Biochemist: The target is the flagellar assembly factor FliW from Bacillales: MEEGNTVSATTSVYHFEQGIPGFEHLHHFVFSDLEQELPIKLMQSVDDQEISLLIVNPFFFYPEYEWELSDSAKQELQIQTEQDIEIWSILTMATEPSEATINLLAPLVLNPNQMTGKQLILHDSTYSSRAPLNRT

The starting nanobody, numbered sequentially along the chain, is: QVQLVESGGGLVQPGGSLRLSCVDSRSIFSSILDNWYRQAPGKERELVAALLPGVTLKYADSVKGRFTISRDNAKNTVYLQMRDLKPEDTAVYYCNLIFEEDIENGPWGQGTQVTVSS

Here is the predicted structure of the unmutated complex.
């Protein structure tokens, strides 16, 4: 039934060579949908079961969101085409749910074809690490 | 020991209004994703509306402009305000609330019947 640690053969583990800021020792993450047609996922560490992050498609909330992926980042993530790129932002819930934020300063870049990922910091941008989820 | 309770359904004429409510008495935490689904006889369950804190993520095309999802955080209650009801809105309506501390989908409640008679 649902007992034990049954791992599906279709589970895709992404490798984060440098971990992510604040969790540099966590190198393996899995991503799952909360509801298939919605712009939100759960990012879970395989290395530490206590570490889970909610992530959202930033373009759904901020359609104007735009920045350039450097050649070095493309090389590190083995990105050759735009089909190798997925962008997500970490969602932070607040005590007051209406005060939730997303981190536009430090996006997650995934290559779903190579199962690689990295959290970038957009040093030259004015994007906020605590952009409001609710823009009204 | 009822954990998830939908209410507010009933019989209404076309053009009428109803407000559905969804309460989860088990959790002291606020939900992170609130969904309403409906299932008409002989059809598959469909997503009607989805809400993140303060942000509506989706309405089904058939209900846009007529239905509004909302949440009262103080009461841990999720609402579906339905206006301009049509016979094709006849279905059992279910809510599904997802919590940060328990991401797995919980069991479905019994739902609340909405019947729009022509």
């Amino acid at each position: 039934m649902e007992e034990g640690n049954t791992v599906s053969a279709t589970t895709s583990v992404y490798h984060f060579e440098q971990g992510i800021p604040g969790f540099e020792h966590l190198h393996h993450f899995v991503f799952s949908d909360l509801e298939q047609e919605l712009p939100i996922k759960l990012m879970q560490s395989v290395d530490d079961q206590e570490i889970s992050l909610l992530i959202v498609n930033p373009f759904f909330f901020y359609p104007e969101y735009e920045w350039e992926l450097s050649d070095s980042a493309k090389q590190e993530l083995q990105i050759q085409t735009e089909q190798d790129i997925e962008i997500w932002s970490i969602l932070t819930m607040a005590t007051e749910p209406s005060e939730a934020t997303i981190n536009l300063l430090a996006p997650l870049v995934l290559n779903p074809n190579q199962m690689t990922g990295k959290q970038l910091i957009l040093h030259d941008s004015t994007y906020s690490s605590r952009a409001p989820l609710n823009r009204t | 020991q009822v954990q998830l309770v939908e209410s507010g359904g009933g019989l209404v004429q076309p053009g009428g209004s109803l407000r559905l409510s969804c309460v989860d008495s088990r959790s002291i935490f606020s939900s992170i994703l609130d969904n309403w689904y409906r299932q008409a006889p002989g059809k598959e369950r469909e997503l009607v509306a989805a809400l993140l804190p303060g942000v509506t993520l989706k309405y089904a095309d058939s209900v846009k402009g007529r239905f509004t999802i909302s949440r009262d955080n103080a009461k841990n209650t999720v609402y579906l305000q339905m206006r301009d009801l049509k016979p094709e809105d006849t279905a059992v309506y279910y809510c599904n609330l997802i919590f940060e501390e328990d991401i797995e989908n919980g069991p479905w409640g019994q739902g609340t019947q909405v019947t729009v008679s022509s």

Structural biologist: The structures and binding effects are all computed rather than measured, and may be mistaken.

Biochemist: Does T56V impair the nanobody's binding?

Structural biologist: No, predicted binding improves. The binder's Thr56, in CDR2, has no steady contact, while valine grazes the target's Phe60. Replacing a hydroxyl with a methyl may suit that aromatic neighbor, though so light a touch is a thin explanation. This becomes the incumbent, the design to beat.

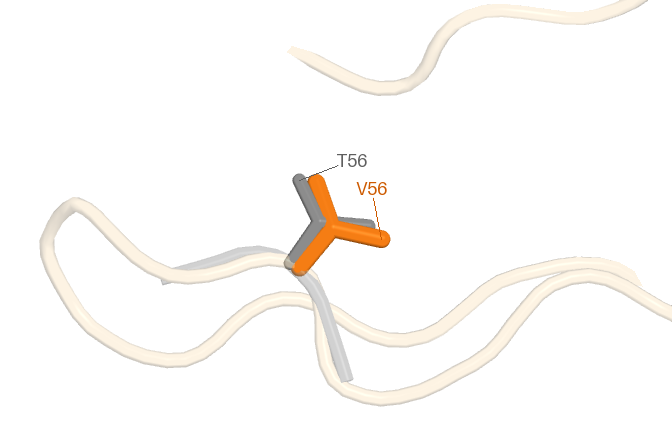
T56V, with no target residue near enough to draw; close-ups show the old side chain in gray, the new in orange and target residues in blue. Each close-up shows one of several predicted models, with close polar atoms joined by dashes; the text counts only contacts that most of the models share.

Biochemist: Is the candidate with A50H and I103T a better binder than the incumbent?

Structural biologist: No, it is predicted to be far poorer, with no reliable binding pose. Ala50 in CDR2 sits against the target's Leu38, and Ile103 in CDR3 against its Leu42. Histidine could crowd the first site and threonine offers the second less nonpolar surface, but this pair cannot separate the effects.

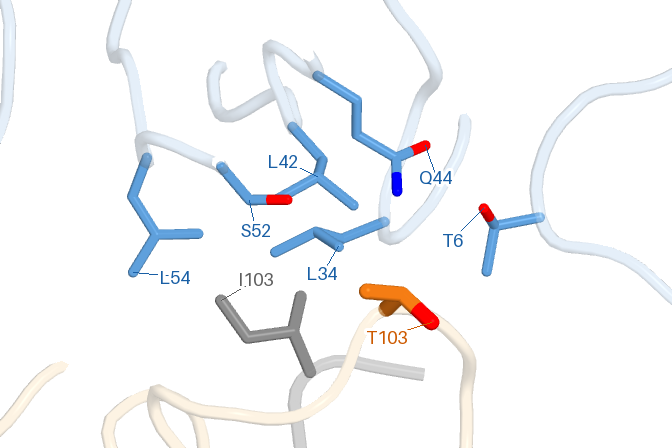
I103T laid onto the earlier pose, with target residues including Leu34, Leu42 and Leu54.

Biochemist: Does L57P make the association less stable?

Structural biologist: Yes, far less stable in the prediction, which finds no convincing pose. Leu57 in CDR2 nestles among the target's Leu38, Pro39, Phe60 and Phe61. Proline probably cannot fill that hydrophobic patch, and its ring also constrains the backbone.

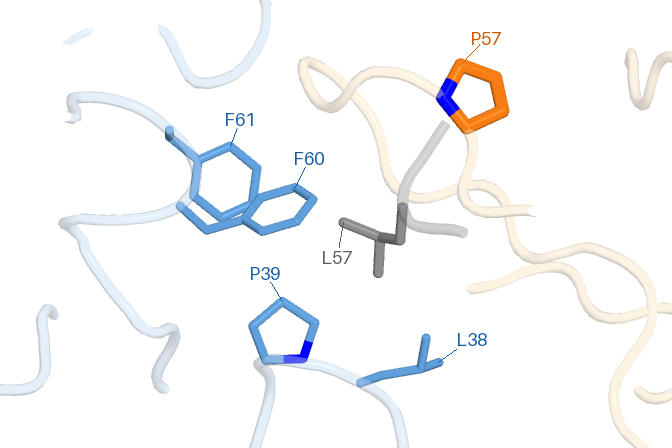
L57P laid onto the earlier pose, with the target's Leu38, Pro39, Phe60 and Phe61.

Biochemist: Could L33E with P53T boost binding?

Structural biologist: No, they are expected to reduce it sharply, leaving the pose uncertain. Leu33 in CDR1 lies against the target's Leu34 and Leu38, and Pro53 in CDR2 against its Met93 and Pro97. A charge among leucines is plausibly costly, but either substitution could be responsible.

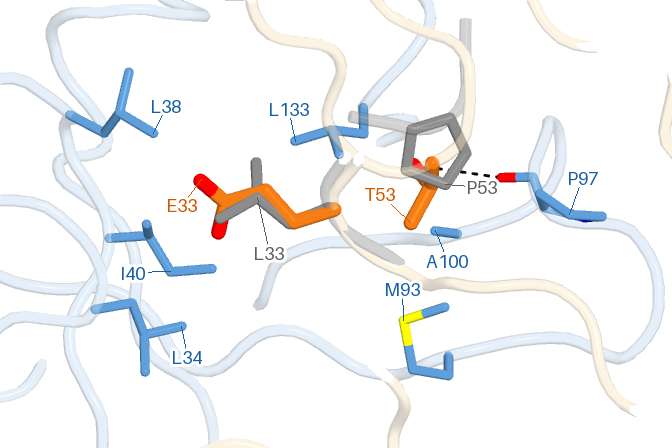
L33E and P53T, with target residues including Leu34, Leu38, Met93 and Pro97.

Biochemist: Up, down or flat: binding after P53F?

Structural biologist: Flat, as modelled. Phenylalanine keeps proline's contacts with the target's Met93 and Pro97 and reaches its Leu91, Ala100 and Leu133, while the binder's Leu52 picks up the target's Ile40. There seems to be room for a ring, but the extra contact brings no clear gain, so Pro53 stays.

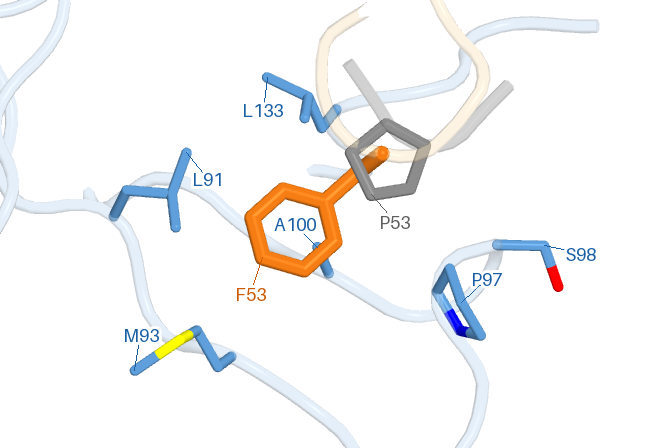
P53F, with target residues including Leu91, Met93, Pro97, Ala100 and Leu133.

Biochemist: Is G54E worth pursuing?

Structural biologist: Yes, it is predicted to bind better. In the incumbent, Gly54 in CDR2 only brushes the target's Asn134, whereas glutamate rests against its Ser98. A polar side chain may suit these polar loop residues, adding contact that glycine cannot. Glu54 joins Val56 in the incumbent.

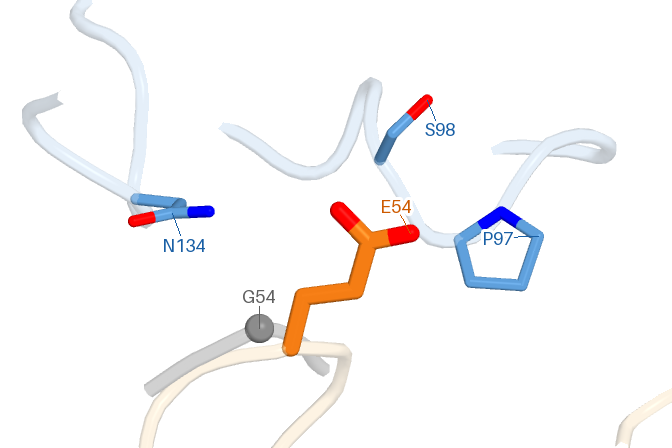
G54E, with the target's Pro97, Ser98 and Asn134.

Biochemist: Does K58D impair binding?

Structural biologist: Yes, predicted binding is severely impaired. Lys58 in CDR2 forms a salt bridge with the target's Glu37 and leans on its Leu38. Aspartate keeps only the Leu38 contact, and the binder's framework Leu47 also loses Glu37. The likely cause is trading an attractive charge pair for a repulsive one.

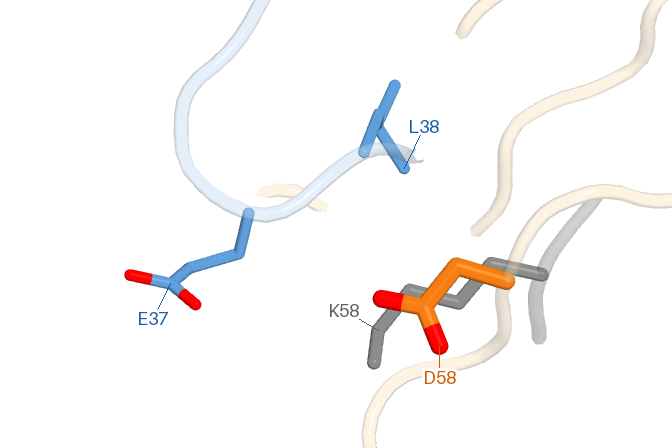
K58D, with the target's Glu37 and Leu38.

Biochemist: Does the L52F candidate bind better than the incumbent?

Structural biologist: No, it is computed to be poorer. Leu52 in CDR2 touches the target's Phe61 and Leu133; phenylalanine keeps Leu133 but exchanges Phe61 for Ile40 and Leu91. The binder's Ile103 gains the target's Leu34, but its Leu33, Pro53 and Val55 lose Leu34, Met93 and Leu133, respectively. The bulkier ring seems to unsettle the surrounding fit.

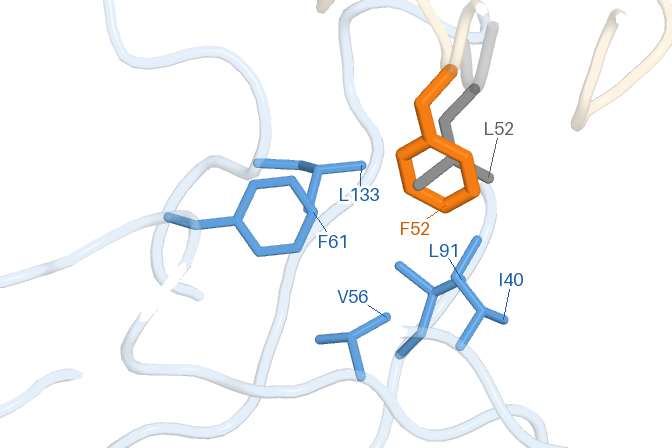
L52F, with target residues including Ile40, Phe61, Leu91 and Leu133.

Biochemist: Does P53N destabilize the association?

Structural biologist: No, the modelled association becomes more stable. Proline offers the target's Met93 and Pro97 only nonpolar contact, while asparagine stays against Pro97 and hydrogen-bonds to its backbone. The binder's Leu52 gains the target's Ile40 and Leu91, though its Ile32 loses Leu54. Since phenylalanine's added bulk makes no difference here, the hydrogen bond may be what counts. Asn53 is carried forward.

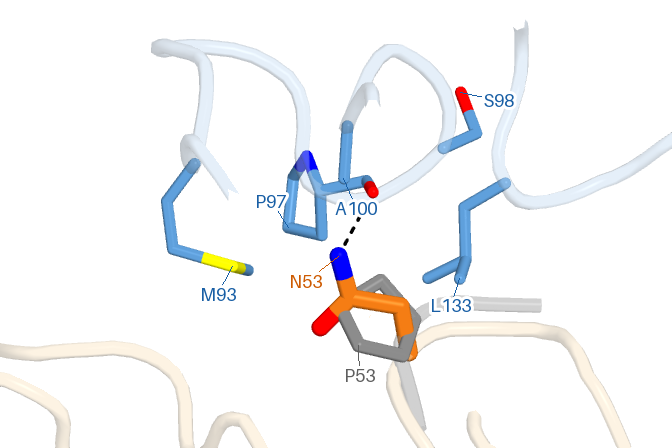
P53N, with target residues including Met93, Pro97 and Ser98.

Biochemist: Could L57P strengthen binding in this new incumbent?

Structural biologist: No, it is again expected to weaken it greatly, with no dependable pose. The nearby substitutions apparently cannot compensate for taking leucine away from the target's Leu38, Pro39, Phe60 and Phe61.

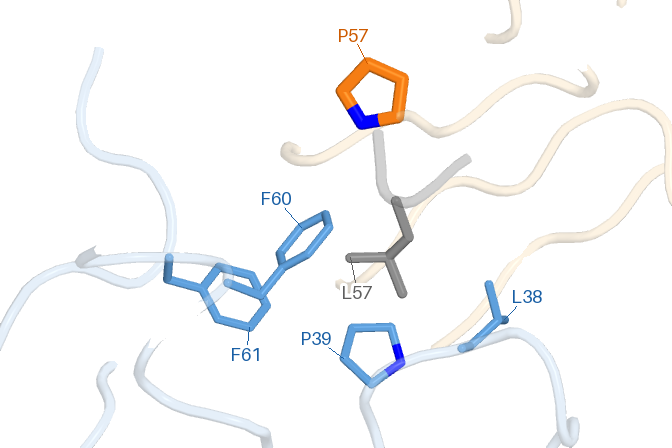
L57P laid onto the earlier pose, beside the target's Leu38, Pro39, Phe60 and Phe61.

Biochemist: Is binding up, down or flat after S30G?

Structural biologist: Flat, by prediction. Neither serine nor glycine at this CDR1 position makes lasting contact with the target, so there is probably little to lose or gain. Ser30 stays.

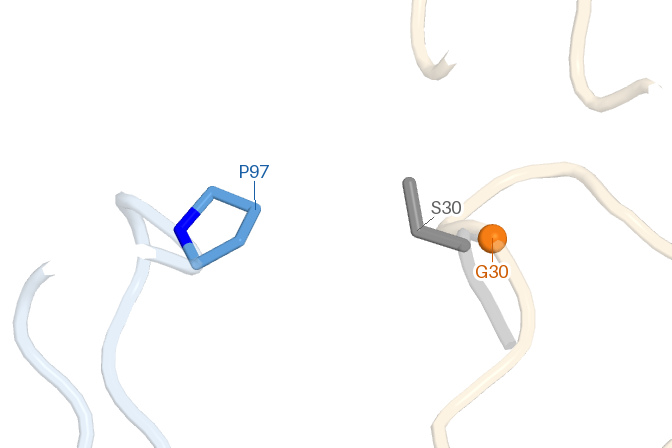
S30G, with the target's Pro97.

Biochemist: Is the candidate combining L57P and E104D worth pursuing?

Structural biologist: No, it is predicted to bind far worse, and no trustworthy pose emerges. Glu104 in CDR3 has no steady contact to begin with, while Leu57 occupies the hydrophobic patch by the target's Phe60 and Phe61. Proline alone has the same effect, so it is probably sufficient explanation.

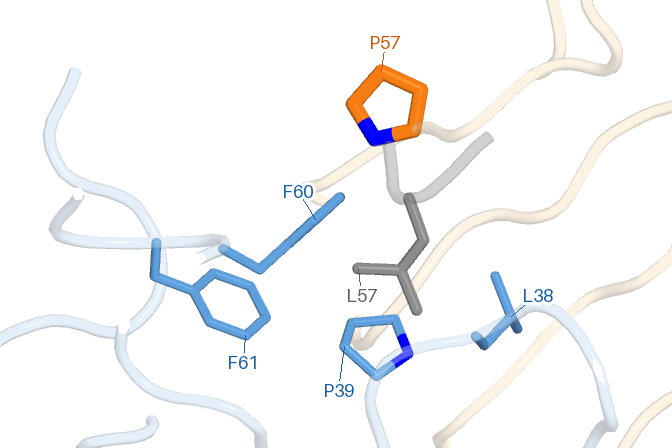
L57P, with the target's Leu38, Pro39, Phe60 and Phe61.

Biochemist: Does I32E harm binding?

Structural biologist: Yes, heavily, according to the prediction. Ile32 in CDR1 rests against the target's Met93. Glutamate still touches it, but the binder's Glu100 in CDR3 loses its own contact there. A carboxylate probably suits that nonpolar surface poorly, and may also repel Glu100.

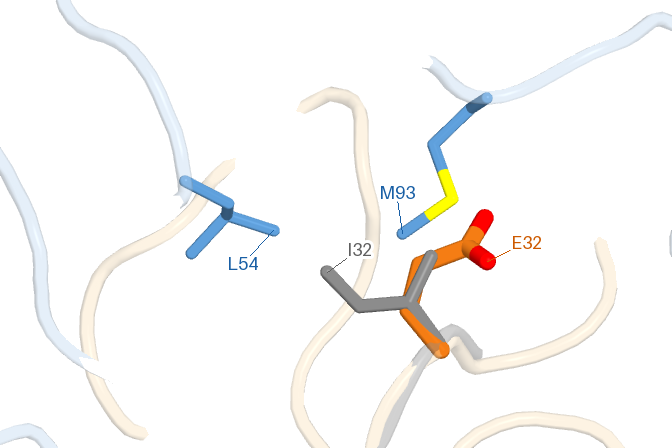
I32E, with the target's Leu54 and Met93.

Biochemist: Is the E104K version a better binder than the incumbent?

Structural biologist: No, they are predicted to be on par. Neither side chain engages the target steadily, which may be why reversing this charge matters so little. Glu104 remains.

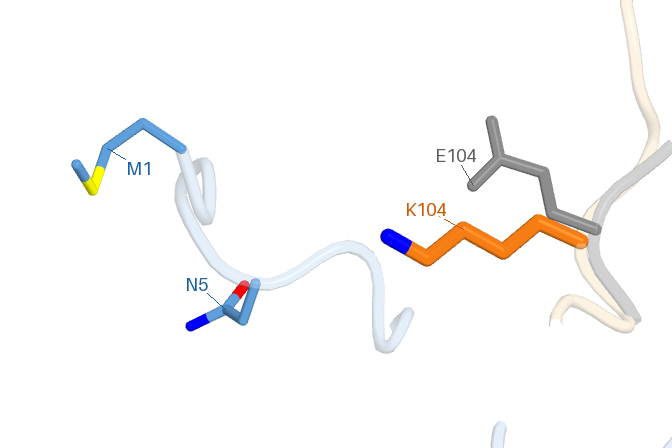
E104K, with the target's Met1 and Asn5.

Biochemist: Does I103T alone make the association less stable?

Structural biologist: No, computed stability is about the same. Ile103 now touches the target's Leu34 and Leu42, and threonine keeps only Leu42. That tolerance points to A50H as the likelier problem in the earlier pair, although the background has since changed. The incumbent keeps isoleucine.

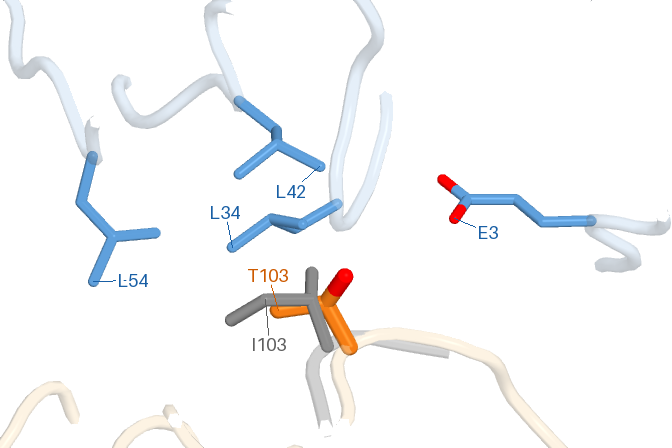
I103T, with the target's Glu3, Leu34, Leu42 and Leu54.

Biochemist: Could I32V boost binding?

Structural biologist: No, binding is expected to stay level. Valine preserves isoleucine's contact with the target's Met93. Set beside the glutamate result, this suggests that nonpolar character matters more here than exact length. Ile32 is retained.

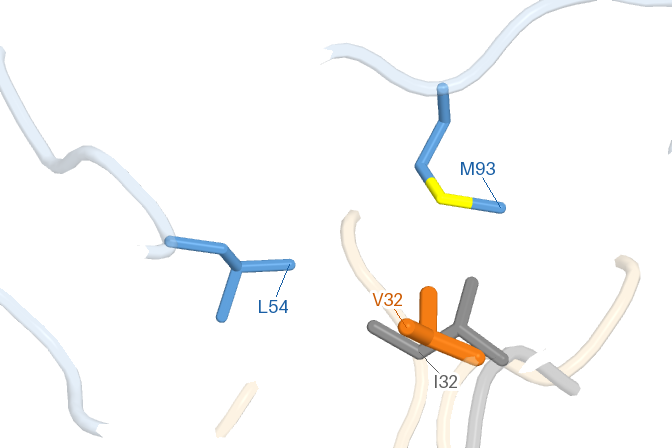
I32V, with the target's Leu54 and Met93.

Biochemist: Up, down or flat with E54D and E100L together?

Structural biologist: Up, in the prediction. Where the binder's Glu54 touches the target's Ser98, the shorter aspartate lies against Pro97 and Asn134 and hydrogen-bonds to Asn134. In CDR3, Glu100 contacts the target's Met93, whereas leucine just skims its Leu54. The hydrogen bond could help, as could removing a charge from nonpolar surroundings, but neither substitution is tested alone. Both enter the incumbent.

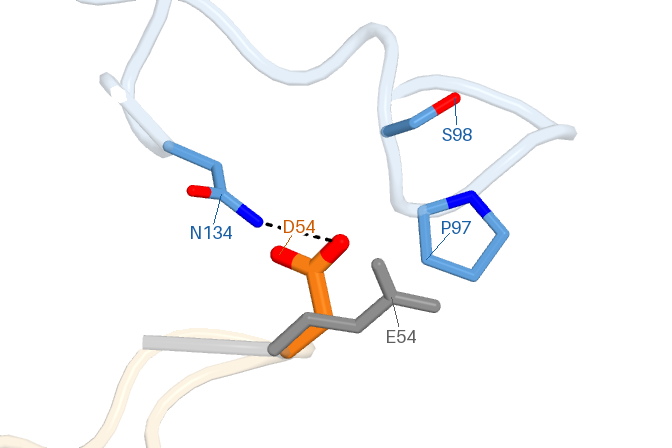
E54D, with the target's Pro97, Ser98 and Asn134.

Biochemist: Is N35I with K58R worth pursuing?

Structural biologist: Not for binding, which is predicted to be essentially unchanged. Asn35 in CDR1 lightly touches the target's Glu35 and Leu38, and isoleucine fits against both more fully. Arginine keeps lysine's salt bridge to the target's Glu37 and its Leu38 contact, though the binder's Leu47 loses Glu37. Preserving the positive charge may explain the tolerance, but opposing effects could also cancel. Neither is adopted.

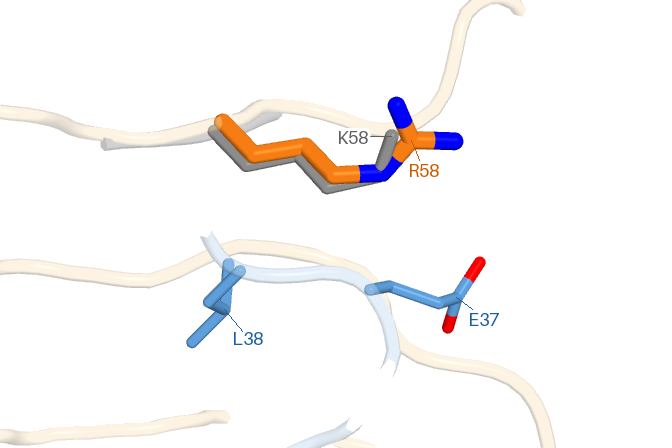
K58R, with the target's Glu37 and Leu38.

Biochemist: Which design comes out best overall?

Structural biologist: The one carrying P53N, G54D, T56V and E100L relative to the start. It is predicted to bind far better than the starting nanobody, with a confidently modelled interface. Its sequence is: QVQLVESGGGLVQPGGSLRLSCVDSRSIFSSILDNWYRQAPGKERELVAALLNDVVLKYADSVKGRFTISRDNAKNTVYLQMRDLKPEDTAVYYCNLIFLEDIENGPWGQGTQVTVSS

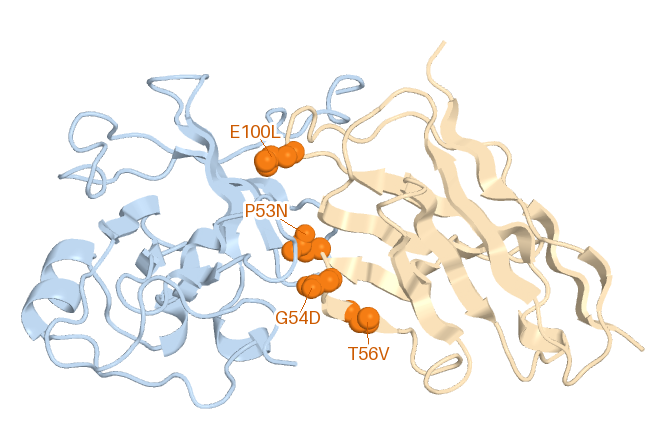
The whole final complex, with the target pale blue, the binder pale orange and side chains that differ from the start as orange spheres.

Biochemist: So what does this target want from a binder?

Structural biologist: The predictions favor an interface carried largely by CDR2, with well-fitted hydrophobic side chains. That means Leu57 against the target's Leu38, Pro39, Phe60 and Phe61, and Leu52 against its Ile40, Leu91 and Leu133. Valine is preferred to threonine at binder position 56. In CDR1, position 32 suits isoleucine or valine beside the target's Met93. The binder's Leu33 and small Ala50, both against the target's Leu38, seem worth keeping, though neither is changed alone.

Around that core, they favor specific polar partners: a positive side chain at 58 for the target's Glu37, Asn53 for the backbone of its Pro97, and an acidic residue at 54. The best design uses Asp54 to bond to the target's Asn134, adopted together with Leu100. Framework Tyr37 hydrogen-bonds to the target's Glu35, but its importance is untested. Binder positions 30, 103 and 104 tolerate the substitutions tried there singly.

The predictions argue against proline at 57, a negative charge at 32 or 58, phenylalanine at 52 and, less certainly, histidine at 50 or glutamate at 33.